# Pairing a Strand and Capping a Loop: A Minibinder against GTP Pyrophosphokinase

The target is GTP pyrophosphokinase from *Holdemanella*, possibly a single domain of it. Enzymes of this family make the alarmone nucleotides that signal starvation in bacteria.

Target sequence: MTYKEFYGTDYDKFKKVLDSVLNTIHSSSLTCIQYTTSRIKSPESVLKKIGNDYALLHDIIGVRIICSFVDEIYEVKDWINSSFEVVQVRDYLRHPKPSGYRSLHVIIKVDGCRTSNSL

The binder is a 93-residue minibinder, which begins as follows.

Starting sequence: MIITIDPLPQGAILAADDDDWNPKLIIVVIAGKIAENKRIVRRVLKDPEQKRWAIRILEEALEYIEKNFDQNDPKIRDMISKIKRRLEELKSQ

Backbone model:
């Protein structure tokens, strides 16, 4: 199943939101970012996690920022907090997952991020 | 939407996420940063856990590059050489 077949018209909305967020990040004066990448969650990954109701997921649209060091991660987080509407922060740097996964997850609200309410 | 902010991939990217992030490409990009950036290396050498992860990233990048890129391409050969040189440096320390 293609992204367009699964998400319908939401797919174009998600791409627009993603481009806007990436442009904002790339316009920053932050020198600590080593790499930025992005993805829209695949239909397979959505179905594996919760089935067809992707409106329940906070991570349909994702950006991954890689810094060299933990202090740089908090510098980026502070910039995000000043640049976007932050809804939630999950700090796996201070509280790593059992697997050893270390990251800082920031959920932001962006006007174009609404999913279809039809199921 | 989510913004994830990671330290250099410490296996967690490889273990925690699906292929939607293209983790093999991320590993190659980060291996290049480690191979070329002495500031990163100096800080990695101060922390045995970070050194172990850096070695793993360089080894996995080499494996991926050797399987998936044209070994006759001078840019690929140069990248492999830089990664191998950095890997030897890290293992000797």
């Amino acid at each position: 199943m293609t992204y367009k077949e699964f998400y319908g018209t939401d797919y174009d909305k998600f791409k627009k939101v993603l481009d806007s967020v990436l442009n904002t990040i790339h316009s920053s004066s932050l020198t600590c970012i080593q790499y930025t990448t992005s993805r829209i969650k695949s239909p397979e990954s959505v179905l594996k996690k919760i089935g067809n109701d992707y409106a329940l997921l906070h991570d349909i649209i994702g950006v991954r920022i890689i810094c060299s060091f933990v202090d740089e991660i908090y510098e980026v987080k502070d910039w995000i907090n000043s640049s976007f509407e932050v809804v939630q922060v999950r700090d796996y740097l201070r509280h790593p997952k059992p697997s050893g996964y270390r990251s800082l997850h920031v959920i932001i609200k962006v006007d174009g991020c609404r999913t279809s309410n039809s199921l | 939407m989510i913004i994830t902010i990671d330290p250099l991939p410490q296996g967690a990217i490889l273990a925690a996420d699906d292929d939607d992030w293209n983790p093999k490409l991320i590993i190659v990009v980060i291996a290049g940063k480690i191979a070329e950036n002495k500031r990163i290396v100096r800080r990695v050498l101060k922390d045995p856990e970070q050194k172990r992860w850096a070695i793993r990233i360089l080894e996995e990048a080499l494996e991926y590059i050797e399987k998936n890129f044209d070994q006759n391409d001078p840019k690929i050969r140069d990248m492999i050489s830089k990664i191998k040189r950095r890997l030897e440096e890290l293992k000797s320390q």

The site centers on two target strands, I61 to C67 and L104 to I108. The binder's first strand, residues 1 to 7, lies between them and pairs with both through its backbone. Around this core are a target helix (V70 to I80), a polar patch near R39 and S42, and loops carrying F69 and Y101.

The structures are models, and every gain, loss or null result below is a computed estimate, not a measurement. Each mutant is compared with the parent, the best design so far; a mutant expected to be better becomes the new parent, and otherwise the parent stays.

## The inserted strand

The first mutant, M1V/T4W/P7M, is expected to hurt. In the parent, binder M1 reaches V21, I61, V63, I108 and V110 on the target; V1 keeps only I61 and I108. W4 holds its backbone pairing and adds G62, but loses T4's hydrogen bond to R64. M7 keeps I73 and R102 and gains V70. The shorter side chain at position 1 probably fills its pocket less well, though the three replacements cannot be separated.

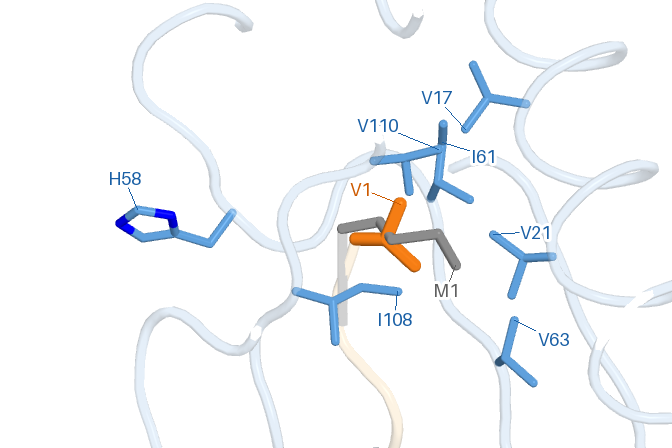
Close-up of M1V, with the old side chain in gray, the new one in orange and target residues V17, V21, H58, I61, V63, I108 and V110 in blue. In every panel, a dashed line is a polar contact in that particular model; the discussion ignores those that don't recur across predictions.

T4Y/I5L/L8F is expected to help, and it becomes the new parent. Y4 keeps the strand pairing with V63 and I65 and trades T4's hydrogen bond to R64 for one to target R39. L5 touches the same hydrophobic residues as I5, among them I65, I73 and L104. At the start of the binder's first helix, L8 meets only S68, while F8 also covers Q34, I66 and C67. The larger aromatic surfaces may contribute, but no single replacement earns the credit.

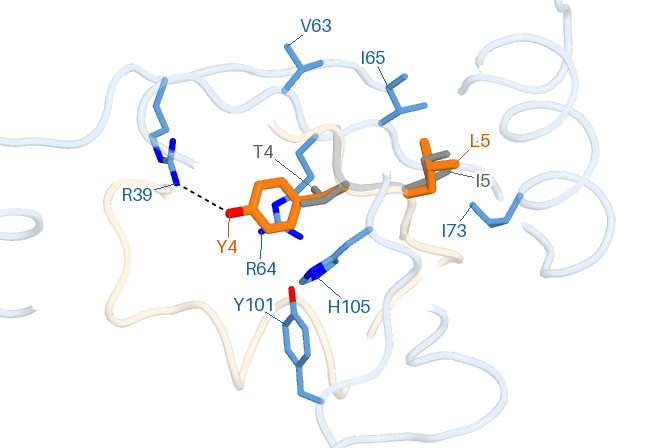
Close-up of I5L and T4Y with target residues R39, V63, R64, I65, I73, Y101 and H105.

I2K/K33Q/R43D is expected to hurt badly. K2 keeps its neighbors D59 and H105 as well as its backbone pairing, so its contacts show no obvious fault. Q33 nearly lets go of Q34. R43, on the binder's third helix, rests on F69 and forms a salt bridge with D71; D43 has no lasting contact. Placing a negative charge near D71 is a plausible cause, though the mutant does not isolate it.

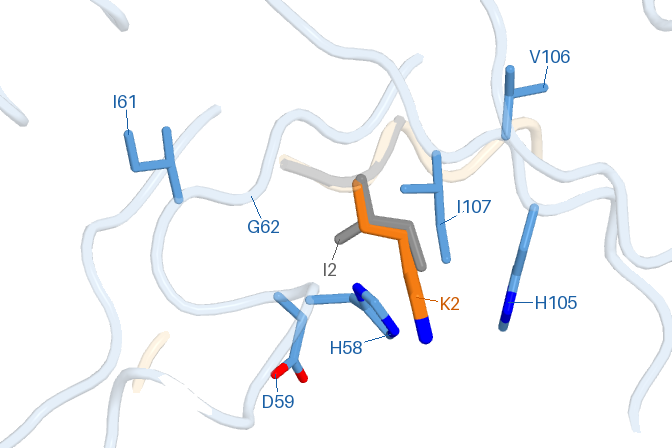
Close-up of I2K with target residues H58, D59, I61, G62, H105, V106 and I107.

## The first helix and the tryptophan loop

A12T is expected to make little difference. A12 only grazes Y101 and R102, and T12 has no steady contact at all. A position that contributes so little can probably change at little cost.

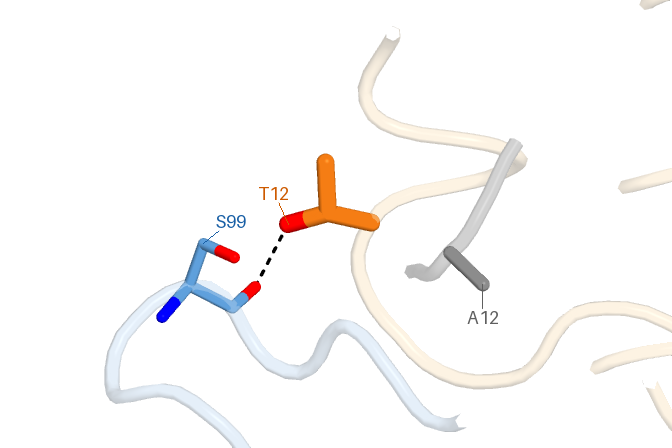
Close-up of A12T, the old binder laid onto the new pose, with target residue S99.

W21F, in the loop before the second helix, is expected to hurt. Both side chains touch the same target residues: T37, S38, R39, G62, V63 and R64. The list of neighbors therefore does not explain the loss, but phenylalanine is smaller than tryptophan and probably covers this patch less fully.

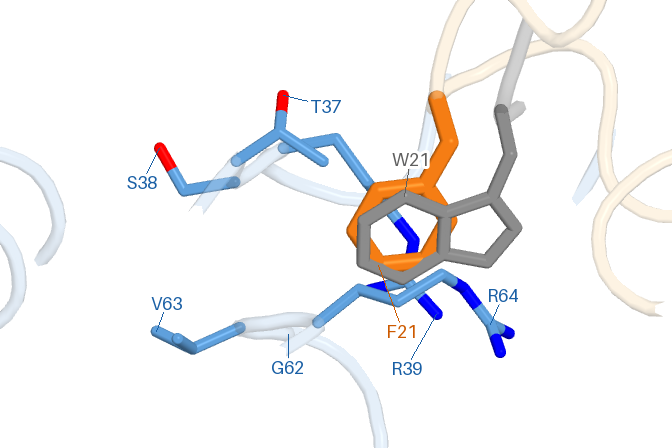
Close-up of W21F with target residues T37, S38, R39, G62, V63 and R64.

## Position 6 and the F69 loop

D6P is expected to hurt badly. D6 pairs through its backbone with I65 and C67, while its side chain forms a salt bridge with R64 and a hydrogen bond to S103. P6 still touches R64 but loses all of those bonds. Proline suits strand pairing poorly, which is the likeliest reason.

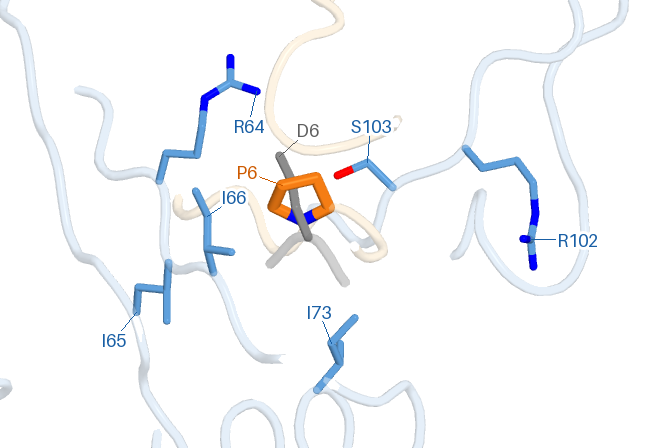
Close-up of D6P with target residues R64, I65, I66, I73, R102 and S103.

R43Y is also expected to hurt badly, this time as a lone replacement. Y43 still lies against F69, but the salt bridge with D71 is gone. The loss suggests that the positive charge matters here and that an aromatic ring does not make up for it.

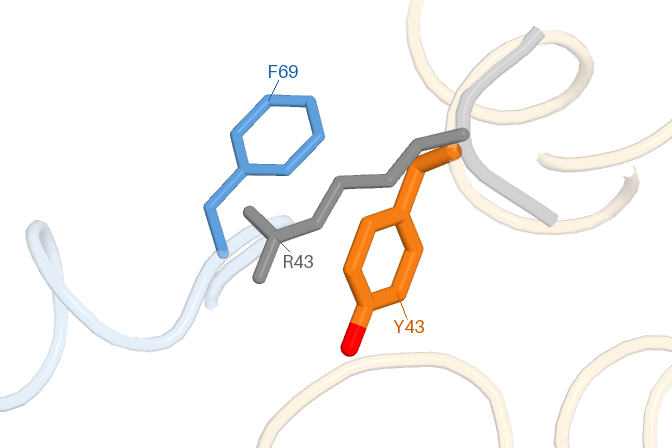
Close-up of R43Y, the old binder laid onto the new pose, with target residue F69.

Q50M, on the binder's fourth helix, is expected to be neutral. Q50 and M50 both rest against F69. Nearby, K33 loses Q34 and V44 loses F69, evidently without much consequence. Side chains of similar length, polar or not, seem to serve here.

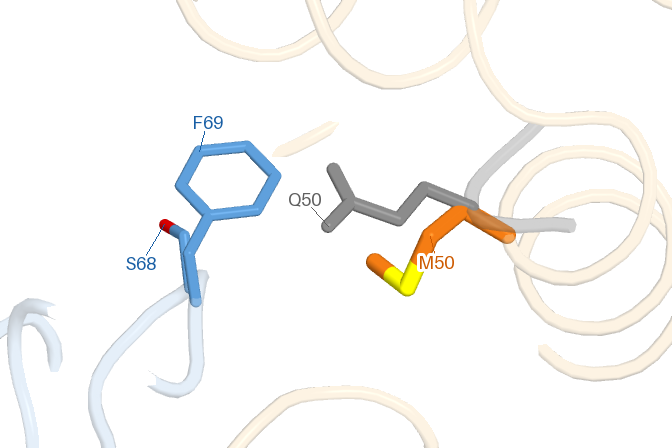
Close-up of Q50M with target residues S68 and F69.

## Hydrophobic edges and strand polarity

M1L/I26F/I40F is expected to hurt badly. L1 keeps V21, I61 and I108 but loses V63 and V110. The other two replacements gain contact: F26 settles on Y35, T37 and I66, which I26 only brushes, and F40 adds F69 to S68. Meanwhile, F8 loses Q34 and C67, and P7 loses V70. Added bulk may be disturbing these neighbors, but the blame cannot be divided among the three.

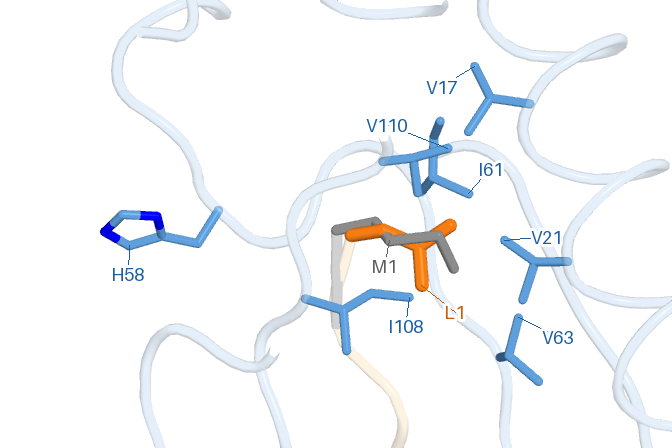
Close-up of M1L with target residues V17, V21, H58, I61, V63, I108 and V110.

D6N is expected to change little. N6 gives up the salt bridge with R64 but still hydrogen-bonds to R64 and S103, and its side chain adds a bond to the backbone of R102. The strand pairing with I65 and C67 survives. Set beside D6P, this suggests that pairing matters more at position 6 than a full negative charge.

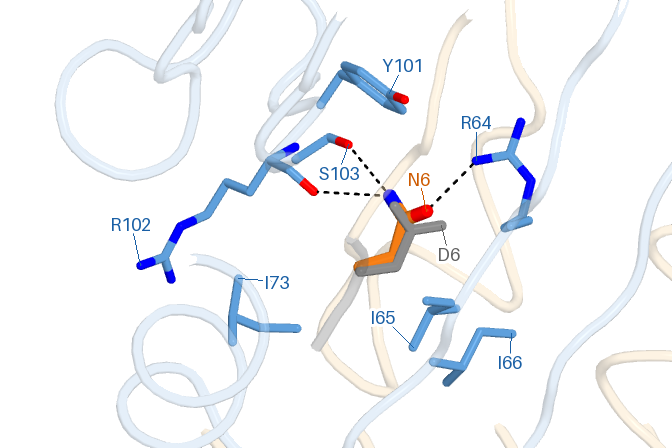
Close-up of D6N with target residues R64, I65, I66, I73, Y101, R102 and S103.

I13Q, on the first helix, is expected to help, and it is carried forward into the new parent. I13 makes only a glancing contact with I66, and Q13 makes no steady one. Elsewhere, binder Q10 now meets Y101 and R102, and I26 meets Y35. These shifts accompany the gain, but the contacts at position 13 do not explain it.

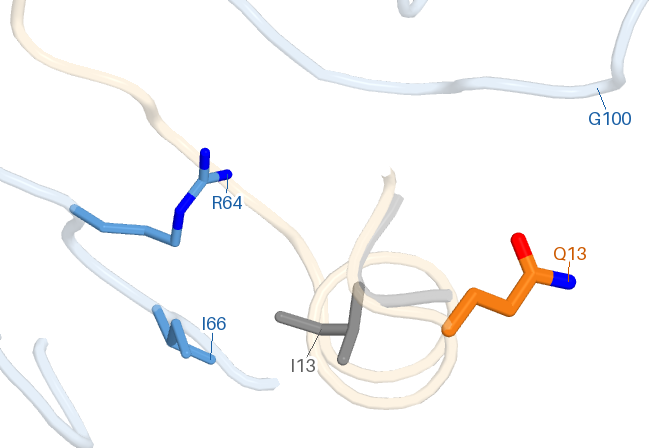
Close-up of I13Q with target residues R64, I66 and G100.

## The second helix and its surroundings

V29I is expected to be neutral. Both side chains sit against Y35, and I26 loses its own contact with that residue. One extra carbon on an already hydrophobic side chain appears to matter little.

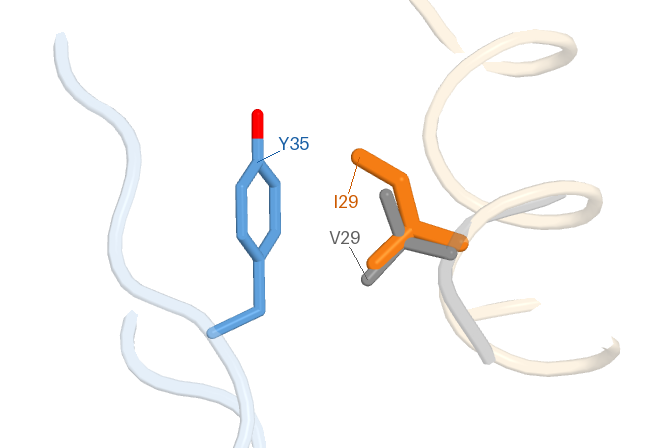
Close-up of V29I with target residue Y35.

W21F/L25K/R85K is expected to hurt. F21 again touches every residue that W21 does, K25 remains at the margin of Y35 as L25 was, and position 85 is away from the target in both designs. Q10 loses Y101 and R102, while D17 gains a hydrogen bond to Y101. The smaller ring at 21 is a reasonable suspect, since W21F alone is expected to hurt an earlier parent, but the other two replacements are not cleared.

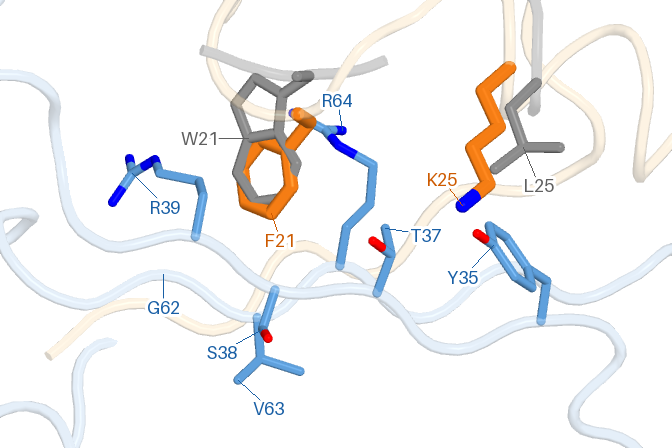
Close-up of W21F and L25K with target residues Y35, T37, S38, R39, G62, V63 and R64.

## Returning to the strand's end and the loop

P7S/F8L/W21F is expected to hurt badly. S7 keeps V70 and gains F69 but loses I73 and L93. L8 keeps S68 alone, giving up Q34, I66 and C67, and its backbone bond moves from C67 to S68. F21 has the same neighbors as W21. All three replacements shrink a side chain, so lost hydrophobic cover is a likely theme, with the shares unknown.

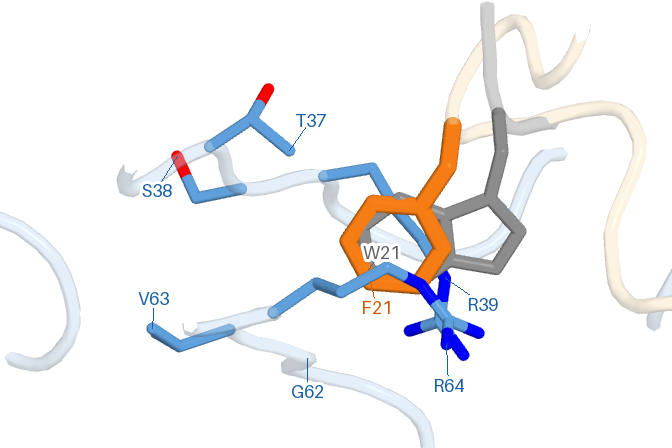
Close-up of W21F with target residues T37, S38, R39, G62, V63 and R64.

M1A/F8Y/D20E is expected to hurt badly. A1 retains I61 and I108 but loses V21, V63 and V110. Y8 keeps its backbone bond to C67, yet its side chain now meets only I66. E20, by contrast, keeps D20's hydrogen bonds to S42 and S45 and adds a salt bridge with target R39. The damage more plausibly comes from positions 1 and 8, though this mutant cannot prove it.

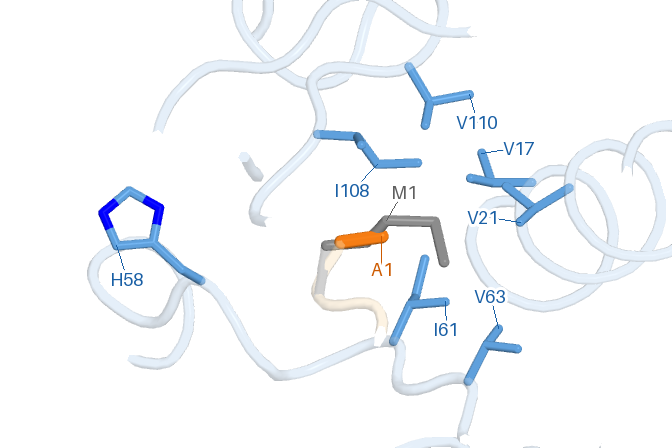
Close-up of M1A with target residues V17, V21, H58, I61, V63, I108 and V110.

A15V/V29I/Y64L is expected to leave binding about where it was. V15 gains Y101, I29 stays on Y35, and position 64 touches nothing on the target in either design. Binder R39 loses its salt bridge with E72. Any small effects may cancel; the contacts do not settle it.

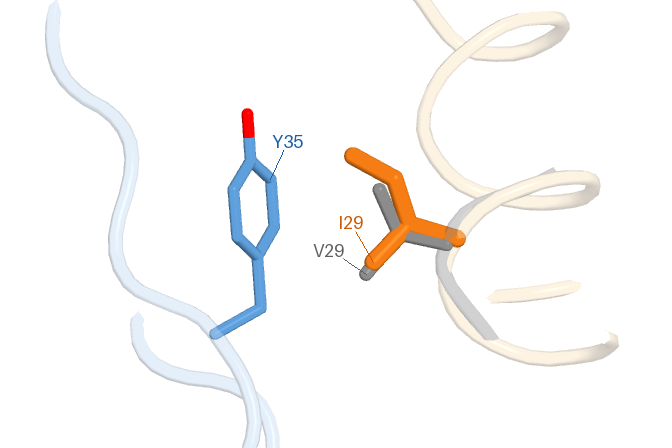
Close-up of V29I with target residue Y35.

## The best design

The best design is the parent that carries T4Y/I5L/L8F and I13Q. It is predicted to be far better than the starting design, and its modelled interface is confident.

Final sequence: MIIYLDPFPQGAQLAADDDDWNPKLIIVVIAGKIAENKRIVRRVLKDPEQKRWAIRILEEALEYIEKNFDQNDPKIRDMISKIKRRLEELKSQ

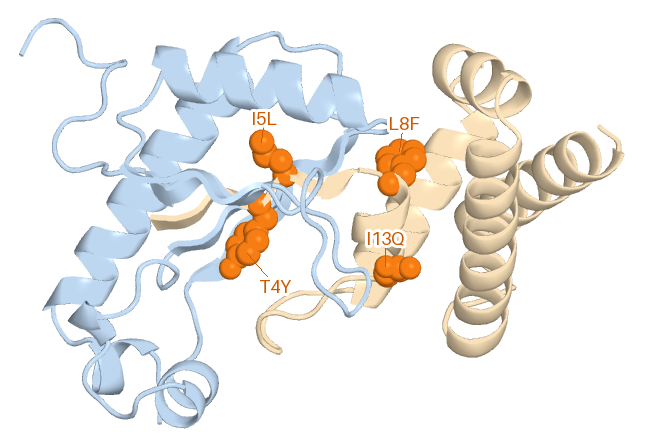
The whole final complex, with the target in pale blue, the binder in pale orange and the side chains that differ from the start as orange spheres.

## What this target wants from a binder

The predictions favor a strand that pairs cleanly between the two target strands. Position 6 should preserve that pairing: aspartate and asparagine both serve, and proline is to be avoided. Position 1 seems to want methionine's long hydrophobic side chain, since valine, leucine and alanine all lose contacts, though each was tried only in company. Tyrosine at 4, leucine at 5 and phenylalanine at 8 are favored as a set. Leucine or tyrosine at 8 covers less of the target, again in mixed mutants.

Around the strand, position 21 favors tryptophan over phenylalanine, and position 43 favors arginine, whose positive charge faces D71. Glutamine is preferred to isoleucine at 13, for reasons the contacts leave open. Positions 12, 29 and 50 tolerate the changes tried. Above all, the predictions warn against breaking the strand pairing, removing the charge at 43 or trimming the large side chain at 21.